The target is a bacterial EndoU nuclease domain-containing protein from Gammaproteobacteria.

Target sequence: MKADYTKKGKPTGGHTLLYGDVRIVPGTESVPDVAGVYKATIQVPDPANPGQWITKTSNNSTNTMFPKEWDEIRVKTEVDAAWNDPNKIVQGDKWISVTPSGVKVEGWISPRTTVYPVYQSPKKP

Starting nanobody, numbered sequentially along the chain: QVQLVESGGGSVQAGGSLRLSCAASGNTGRIGLLGWFRQAPGKEREGVAALDSFFDTTYYADSVKGRFTVSLDNAKNTVYLQMNSLKPEDTALYYCAAGKWRGLVPGLDPSSYDYWGQGTQVTVSA

Here is the predicted structure of the unmutated complex.
Amino acid sequence: MKADYTKKGKPTGGHTLLYGDVRIVPGTESVPDVAGVYKATIQVPDPANPGQWITKTSNNSTNTMFPKEWDEIRVKTEVDAAWNDPNKIVQGDKWISVTPSGVKVEGWISPRTTVYPVYQSPKKP
Amino acid sequence: QVQLVESGGGSVQAGGSLRLSCAASGNTGRIGLLGWFRQAPGKEREGVAALDSFFDTTYYADSVKGRFTVSLDNAKNTVYLQMNSLKPEDTALYYCAAGKWRGLVPGLDPSSYDYWGQGTQVTVSA
């Protein structure tokens, strides 16, 4: 959820604006999906150059974001409910669930538990 | 609570087409499974077509594959059933159904669904 970094210093995570370590590249936000999840290109602090920001380029420079109106308590409670949902799907080290408000989430279990929202593209008949 | 309203039923000659619509309203945020069922006189209700919006999976009964298409407009919470090449044996009362997310479940099984519409009649004459 917070921004994080690989062993090589590449950005990972950053699925909320709540911690002050993520900013949106202007003009890159998608419309929110039916559950309020959106996509954007984000920037995170450069660990090698304090005070500077680097663009997260993984996943074709596209990062999923929890709904903007969710405060920290809401993110934690919705994610905890998704993790503890008896219908959570576990396939190898990956887990998949849906929060009480209808946000689809995925993540890894190993080496540590992670979570990110999944964007549900608009559907037309 | 979720309310389902079907429309688009009617009478058509064999070989014709109809498009059914089902609008879902109410507390729909946890709805992931939308399906169409039918019941002909003297027969048990059977699954026709369904769509899981979280996994983008579609389900079709063997008797309708290639002729019927289920689709979703998720901004309108409306599921459609396009029925082409209709046959007299397609004559039935068609029901829309909606299910709360329960992981991966059988899409044509009525037990996967929590909410049901009142049904719309489709009649196909020879």

All structures and binding effects described here are computed predictions, and none has been measured.

The first candidate combines p.Arg30Tyr in the nanobody's CDR1 with p.Phe55His in CDR2. Arg30 forms a salt bridge with target Asp85, hydrogen-bonds to the target backbone at Val98 and Thr99, and rests on target Pro100; Phe55 lies against target Ile89 and Ile96. The pair is predicted to impair binding. No reliable pose emerges, but tyrosine lacks the charge that complements Asp85, and histidine is probably a poorer partner for the isoleucines.

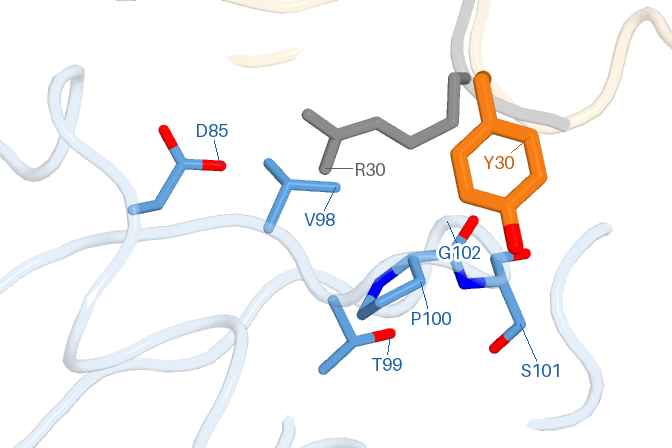
The p.Arg30Tyr variant is overlaid on the earlier pose near target Asp85 and Val98 to Gly102, with the old side chain gray, the new one orange and target residues blue. These views use one predicted model apiece and draw its polar contacts as dashes; some don't hold up in repeat predictions, and the text doesn't count them.

The second candidate, also made from the starting design, carries p.Gly29Ser and p.Phe55Arg. Gly29 only grazes target Ser101 and Gly102, while Phe55 covers the two isoleucines. Predicted binding is reduced, and the new contacts are uncertain. A charge on that nonpolar patch is a plausible cause, though the serine may contribute.

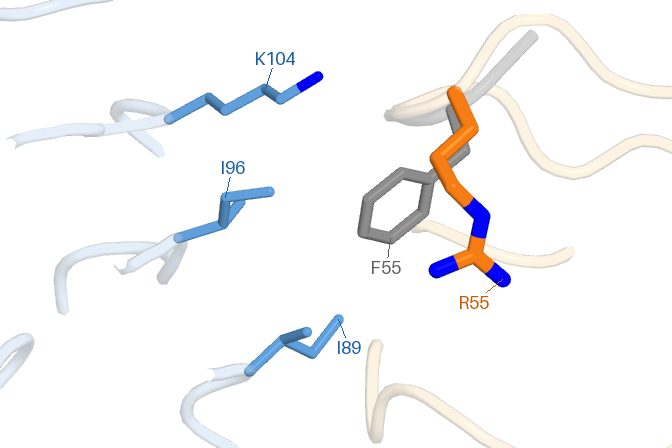
The p.Phe55Arg mutation is superimposed on the earlier pose beside target Ile89, Ile96 and Lys104.

Next come p.Thr58Ile in CDR2 and p.Lys100Glu in CDR3, at positions that make no lasting contact with the target. These mutations are predicted to improve binding, and both are carried forward in the best design so far. Neither new residue touches the target consistently, so the contacts do not explain the gain.

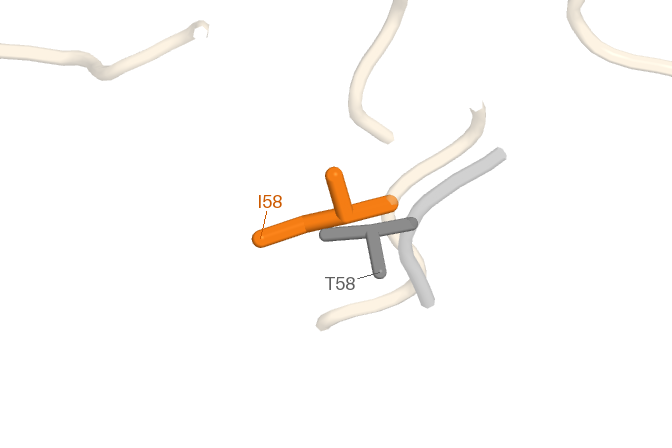
The p.Thr58Ile mutation is shown with no target residue near enough to draw.

On this background, p.Phe54Leu is paired with p.Leu104Glu. Phe54 sits against target Val98 and Gln120, and its backbone hydrogen-bonds to target Lys104; the binder's own Leu104, in CDR3, just brushes target Ile89. Predicted binding is greatly reduced. With no dependable pose to inspect, both the lost aromatic ring and the new acid near a hydrophobic residue remain possible causes.

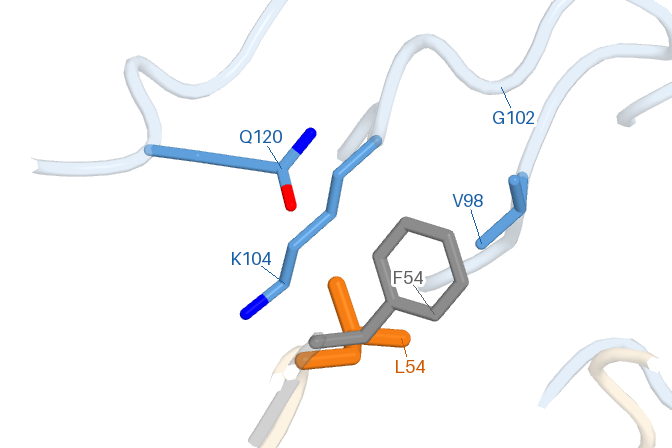
An overlay on the earlier pose shows p.Phe54Leu among target Val98, Gly102, Lys104 and Gln120.

The fifth candidate introduces p.Arg30Lys, at the salt bridge to target Asp85, and p.Ser53Arg, at a CDR2 residue that scarcely reaches target Gln120. It is predicted to impair binding and cannot be placed with confidence. Lysine keeps the charge but may not reproduce the hydrogen bonds of arginine's branched guanidinium group; the new Arg53 could also be responsible.

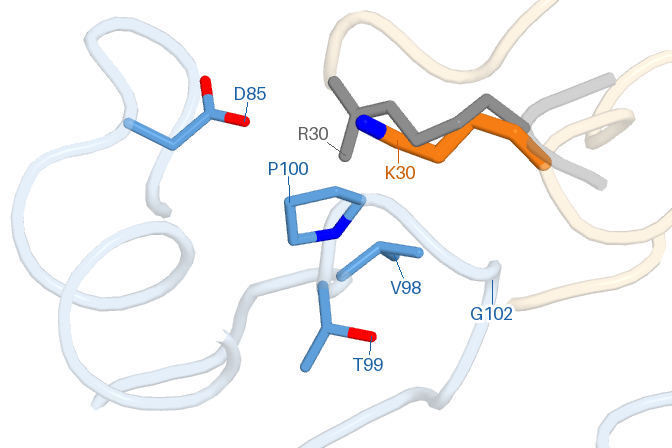
The p.Arg30Lys mutation appears with target Asp85, Val98, Thr99, Pro100 and Gly102.

The mutations p.Phe54Gln and p.Leu104Phe revisit the ring on target Val98 and Gln120 and the leucine bordering target Ile89. Predicted binding is sharply reduced, leaving the geometry unresolved. A polar amide probably replaces the ring's packing poorly, although added bulk at binder position 104 may matter too.

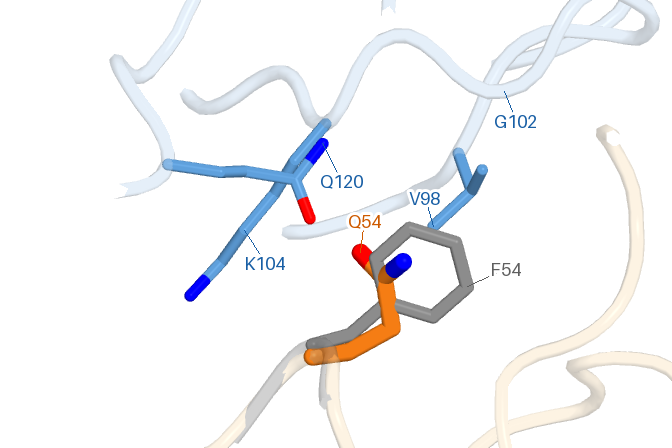
Laid onto the earlier pose, p.Phe54Gln is seen beside target Val98, Gly102, Lys104 and Gln120.

The seventh candidate joins p.Gly29Ser, at the fringe of target Ser101 and Gly102, to p.Phe54Val, at the contact with target Val98 and Gln120. It is predicted to impair binding severely, and yields no trustworthy pose. Valine is hydrophobic but short, which suggests that position 54 needs reach as well, though the serine's share is unknown.

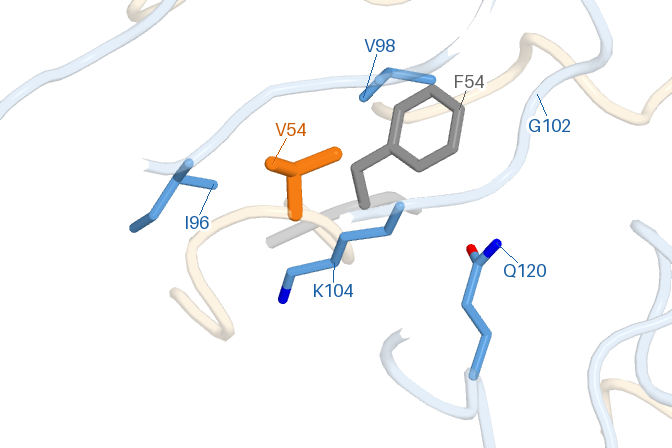
Target Ile96, Val98, Gly102, Lys104 and Gln120 surround the site of p.Phe54Val.

Another candidate combines p.Arg30Tyr with p.Arg102Leu. Arg30 engages target Asp85 and the nearby backbone, while Arg102 in CDR3 leans on target Asn87. Predicted binding is greatly reduced, with no clear placement. Losing the Arg30 salt bridge is again a likely cost, and removing the second arginine may add to it.

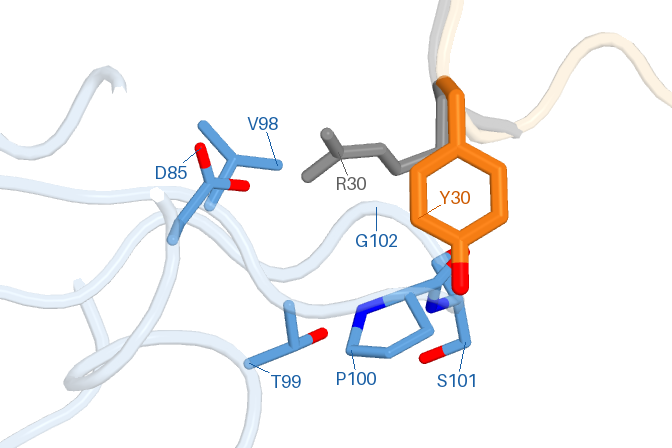
This p.Arg30Tyr variant is overlaid on the earlier pose near target Asp85 and Val98 to Gly102.

In the ninth candidate, p.Arg30Gly alters the partner of target Asp85, and p.Phe55Leu alters the side chain on target Ile89 and Ile96. Together they are predicted to impair binding strongly. The pose is uncertain, but glycine forfeits every side-chain interaction of the arginine whereas leucine stays hydrophobic, making position 30 the likelier cause.

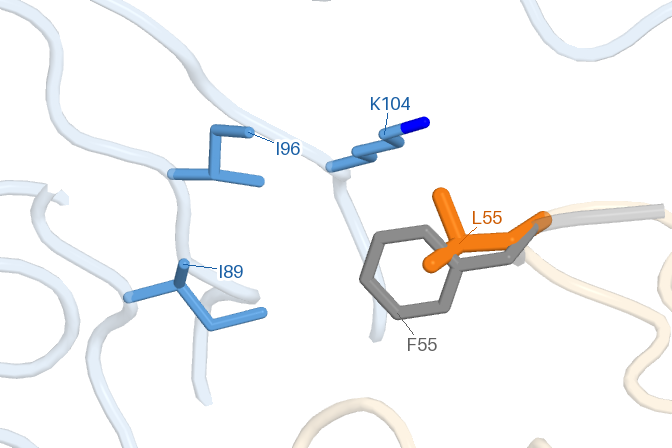
The p.Phe55Leu mutation is placed on the earlier pose with target Ile89, Ile96 and Lys104.

The pair p.Arg30Ile and p.Phe54Met changes two residues that meet target Val98, the first by a hydrogen bond to its backbone and the second by packing. Predicted binding is much reduced, and no convincing complex results. Isoleucine cannot supply arginine's polar interactions, and flexible methionine may be a poor substitute for a flat ring here.

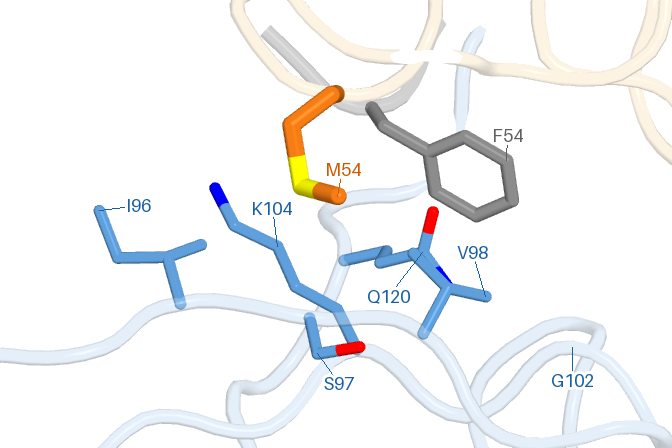
Superimposed on the earlier pose, p.Phe54Met faces target Ile96 to Val98, Gly102, Lys104 and Gln120.

The eleventh candidate carries p.Phe54Leu and p.Asp56His, replacing the ring on target Val98 and Gln120 and the CDR2 acid that pairs with target Lys123. It is predicted to impair binding. New contacts cannot be assigned, but reduced packing, the lost salt bridge or both could account for the result.

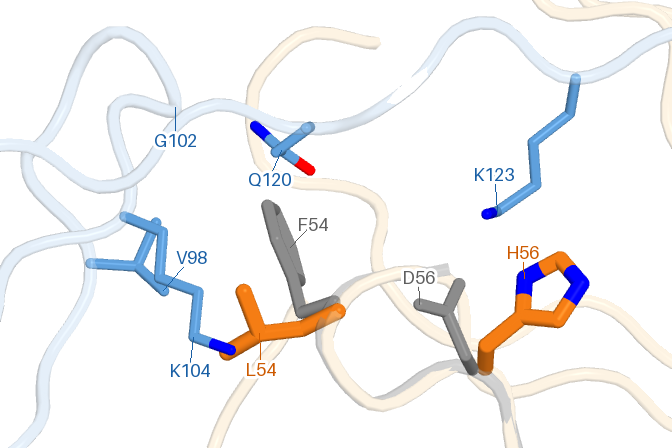
The mutations p.Phe54Leu and p.Asp56His are overlaid on the earlier pose with target Val98, Gly102, Lys104, Gln120 and Lys123.

Within CDR3, p.Trp101Val is tried with p.Gly103Thr. Trp101 spreads across target Asp85, Asn87, Ser97 and Val98, and Gly103 lightly touches target Asn87 and Ile89. Predicted binding is severely reduced, without a settled pose. Valine probably cannot cover the surface that the indole spans, and threonine may crowd or stiffen the loop.

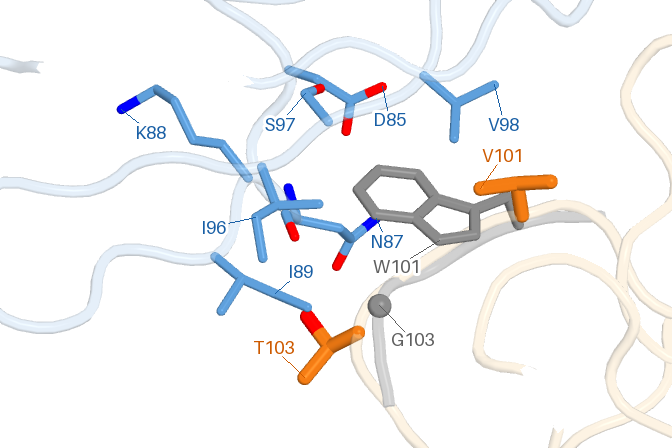
An overlay on the earlier pose shows p.Trp101Val and p.Gly103Thr near target Asp85, Asn87, Ile89, Ser97 and Val98.

The next pair is p.Ser53Gly, at the marginal contact with target Gln120, and p.Asp56Tyr, at the salt bridge with target Lys123. It is predicted to impair binding greatly, and its placement is unreliable. Both candidates lacking Asp56 fare poorly, which suggests that its charge matters, although neither isolates it.

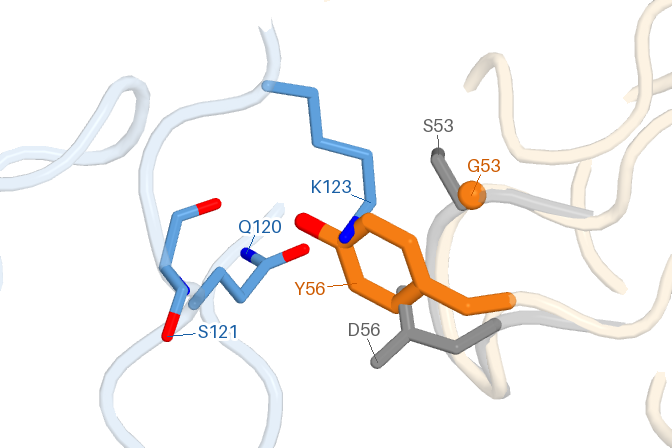
The mutations p.Asp56Tyr and p.Ser53Gly are laid onto the earlier pose beside target Gln120, Ser121 and Lys123.

In the fourteenth candidate, p.Phe54Tyr adds a hydroxyl to the ring on target Val98 and Gln120, while p.Gly103Asp puts an acid where glycine skims target Asn87 and Ile89. Predicted binding is strongly reduced. No firm pose is available, but since tyrosine preserves the ring, a charged side chain in place of glycine is the more plausible disruption.

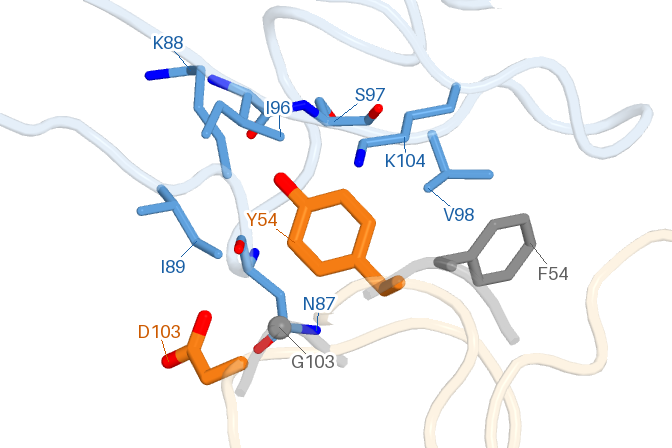
On the earlier pose, p.Phe54Tyr and p.Gly103Asp are superimposed near target Asn87 to Ile89, Ile96 to Val98 and Lys104.

The mutations p.Phe54Gly and p.Trp101Phe change both aromatic residues that rest on target Val98, with Trp101 also reaching target Asp85, Asn87 and Ser97. They are predicted to impair binding severely, leaving the arrangement undetermined. Removing one ring and shrinking the other probably sacrifices too much packing.

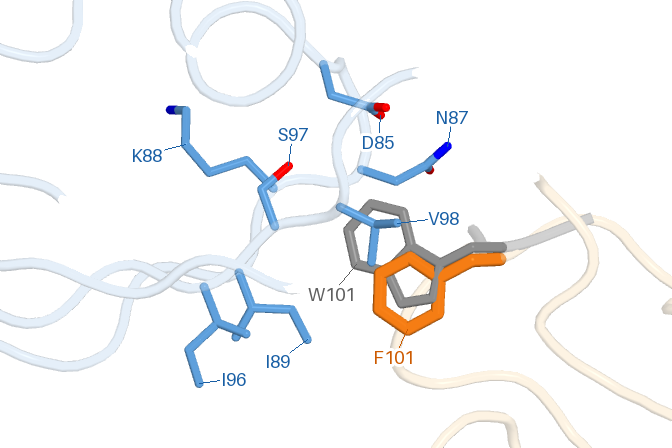
The p.Trp101Phe mutation is overlaid on the earlier pose with target Asp85, Asn87 to Ile89 and Ile96 to Val98.

The sixteenth candidate combines p.Ser53Tyr and p.Phe55Met. Ser53 hardly touches target Gln120, while Phe55 lies on target Ile89 and Ile96. Predicted binding is greatly improved, and this becomes the best design so far. Tyr53 packs against target Gln120 and Lys123 and makes a backbone hydrogen bond to Gln120, while Met55 retains both isoleucine contacts. Elsewhere, binder Phe54 loses its packing on target Gln120, as does framework Asn74 on target Val34. The gain plausibly comes from tyrosine's broad face meeting the target's C-terminal tail, but a better fit of methionine cannot be excluded.

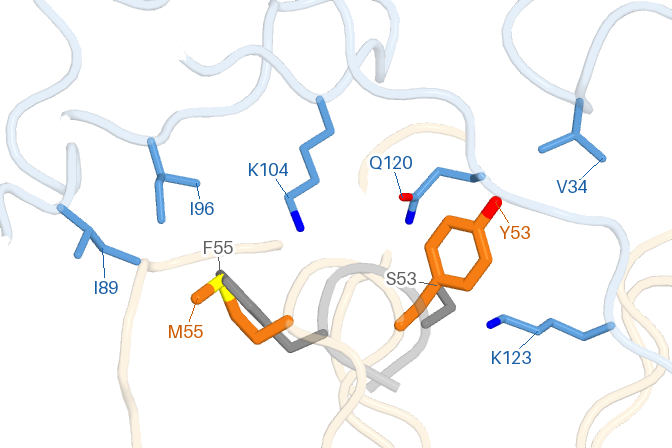
The mutations p.Phe55Met and p.Ser53Tyr appear with target Val34, Ile89, Ile96, Lys104, Gln120 and Lys123.

To that design are added p.Phe54Tyr and p.Leu104Lys. Phe54 now rests on target Val98 and keeps its backbone hydrogen bond to target Lys104, while binder Leu104 lies against target Ile89. The pair is predicted to improve binding and is retained. Tyr54 preserves the old contacts, adds packing on target Gly102 and Lys104, and hydrogen-bonds to the Gly102 backbone; the binder's new Lys104 only grazes target Ile89 and Gln91.

Contacts with the tail also shift: binder Tyr53 and Asp56 trade target Lys123 for Lys124, binder Leu51 joins them there, and framework Ser71 leaves target Pro125. The new hydrogen bond is a likely contributor, though neither mutation is tested alone. The result also points toward p.Gly103Asp as the problem in the fourteenth candidate, with the caveat that the backgrounds differ.

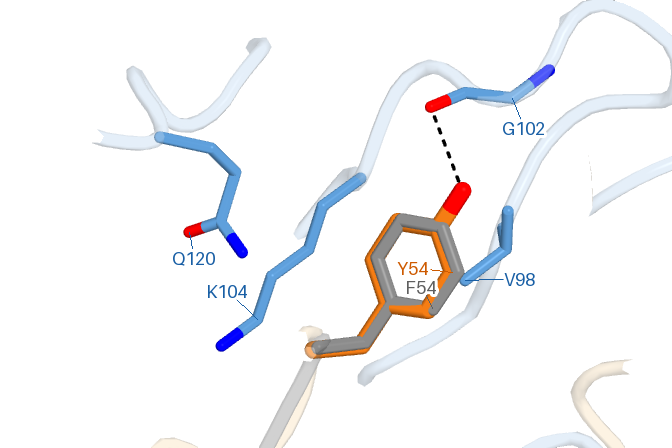
The p.Phe54Tyr mutation is shown with target Val98, Gly102, Lys104 and Gln120.

This candidate is the best overall. It carries p.Ser53Tyr, p.Phe54Tyr, p.Phe55Met, p.Thr58Ile, p.Lys100Glu and p.Leu104Lys, its interface is modelled with confidence, and its predicted binding is greatly improved over the start.

Final sequence: QVQLVESGGGSVQAGGSLRLSCAASGNTGRIGLLGWFRQAPGKEREGVAALDYYMDTIYYADSVKGRFTVSLDNAKNTVYLQMNSLKPEDTALYYCAAGEWRGKVPGLDPSSYDYWGQGTQVTVSA

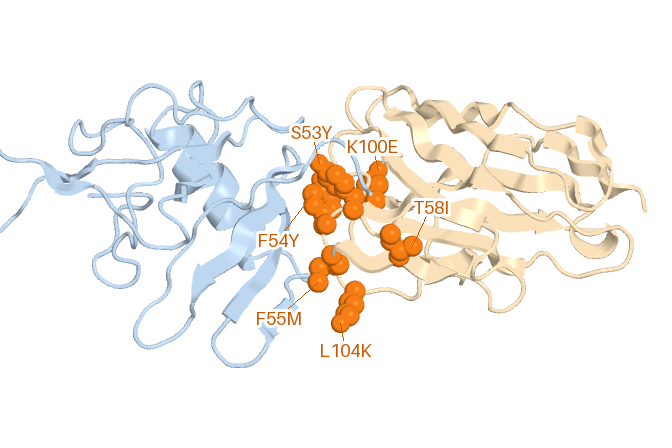
The whole final complex is shown with the target pale blue, the binder pale orange and the side chains that differ from the start as orange spheres.

The predictions favor a binder that covers the target's strands around Val98 while holding its C-terminal tail, though paired mutations make each preference an inference. On the strands and adjoining loops, binder position 30 is best served by arginine, which reaches both target Asp85 and the backbone of Val98 and Thr99. Binder position 101 suits a broad tryptophan over target Asn87, Ser97 and Val98. Position 54 calls for an aromatic ring, with tyrosine also bonding to target Gly102, and position 55 for a hydrophobic side chain such as methionine on target Ile89 and Ile96.

Along the tail, the predictions favor tyrosine at binder position 53 and an acid at 56 to pair with a target lysine. Binder Leu51, Ile58 and framework Leu72 to Asn74 support them, the framework adding backbone hydrogen bonds to target Pro122 and Lys124. The changes to avoid in the binder, on this evidence, are replacing Arg30 even with lysine, removing the ring at 54, placing polar or charged residues at 55, losing the acid at 56, shrinking Trp101 and, less certainly, adding side chains at Gly29 or Gly103.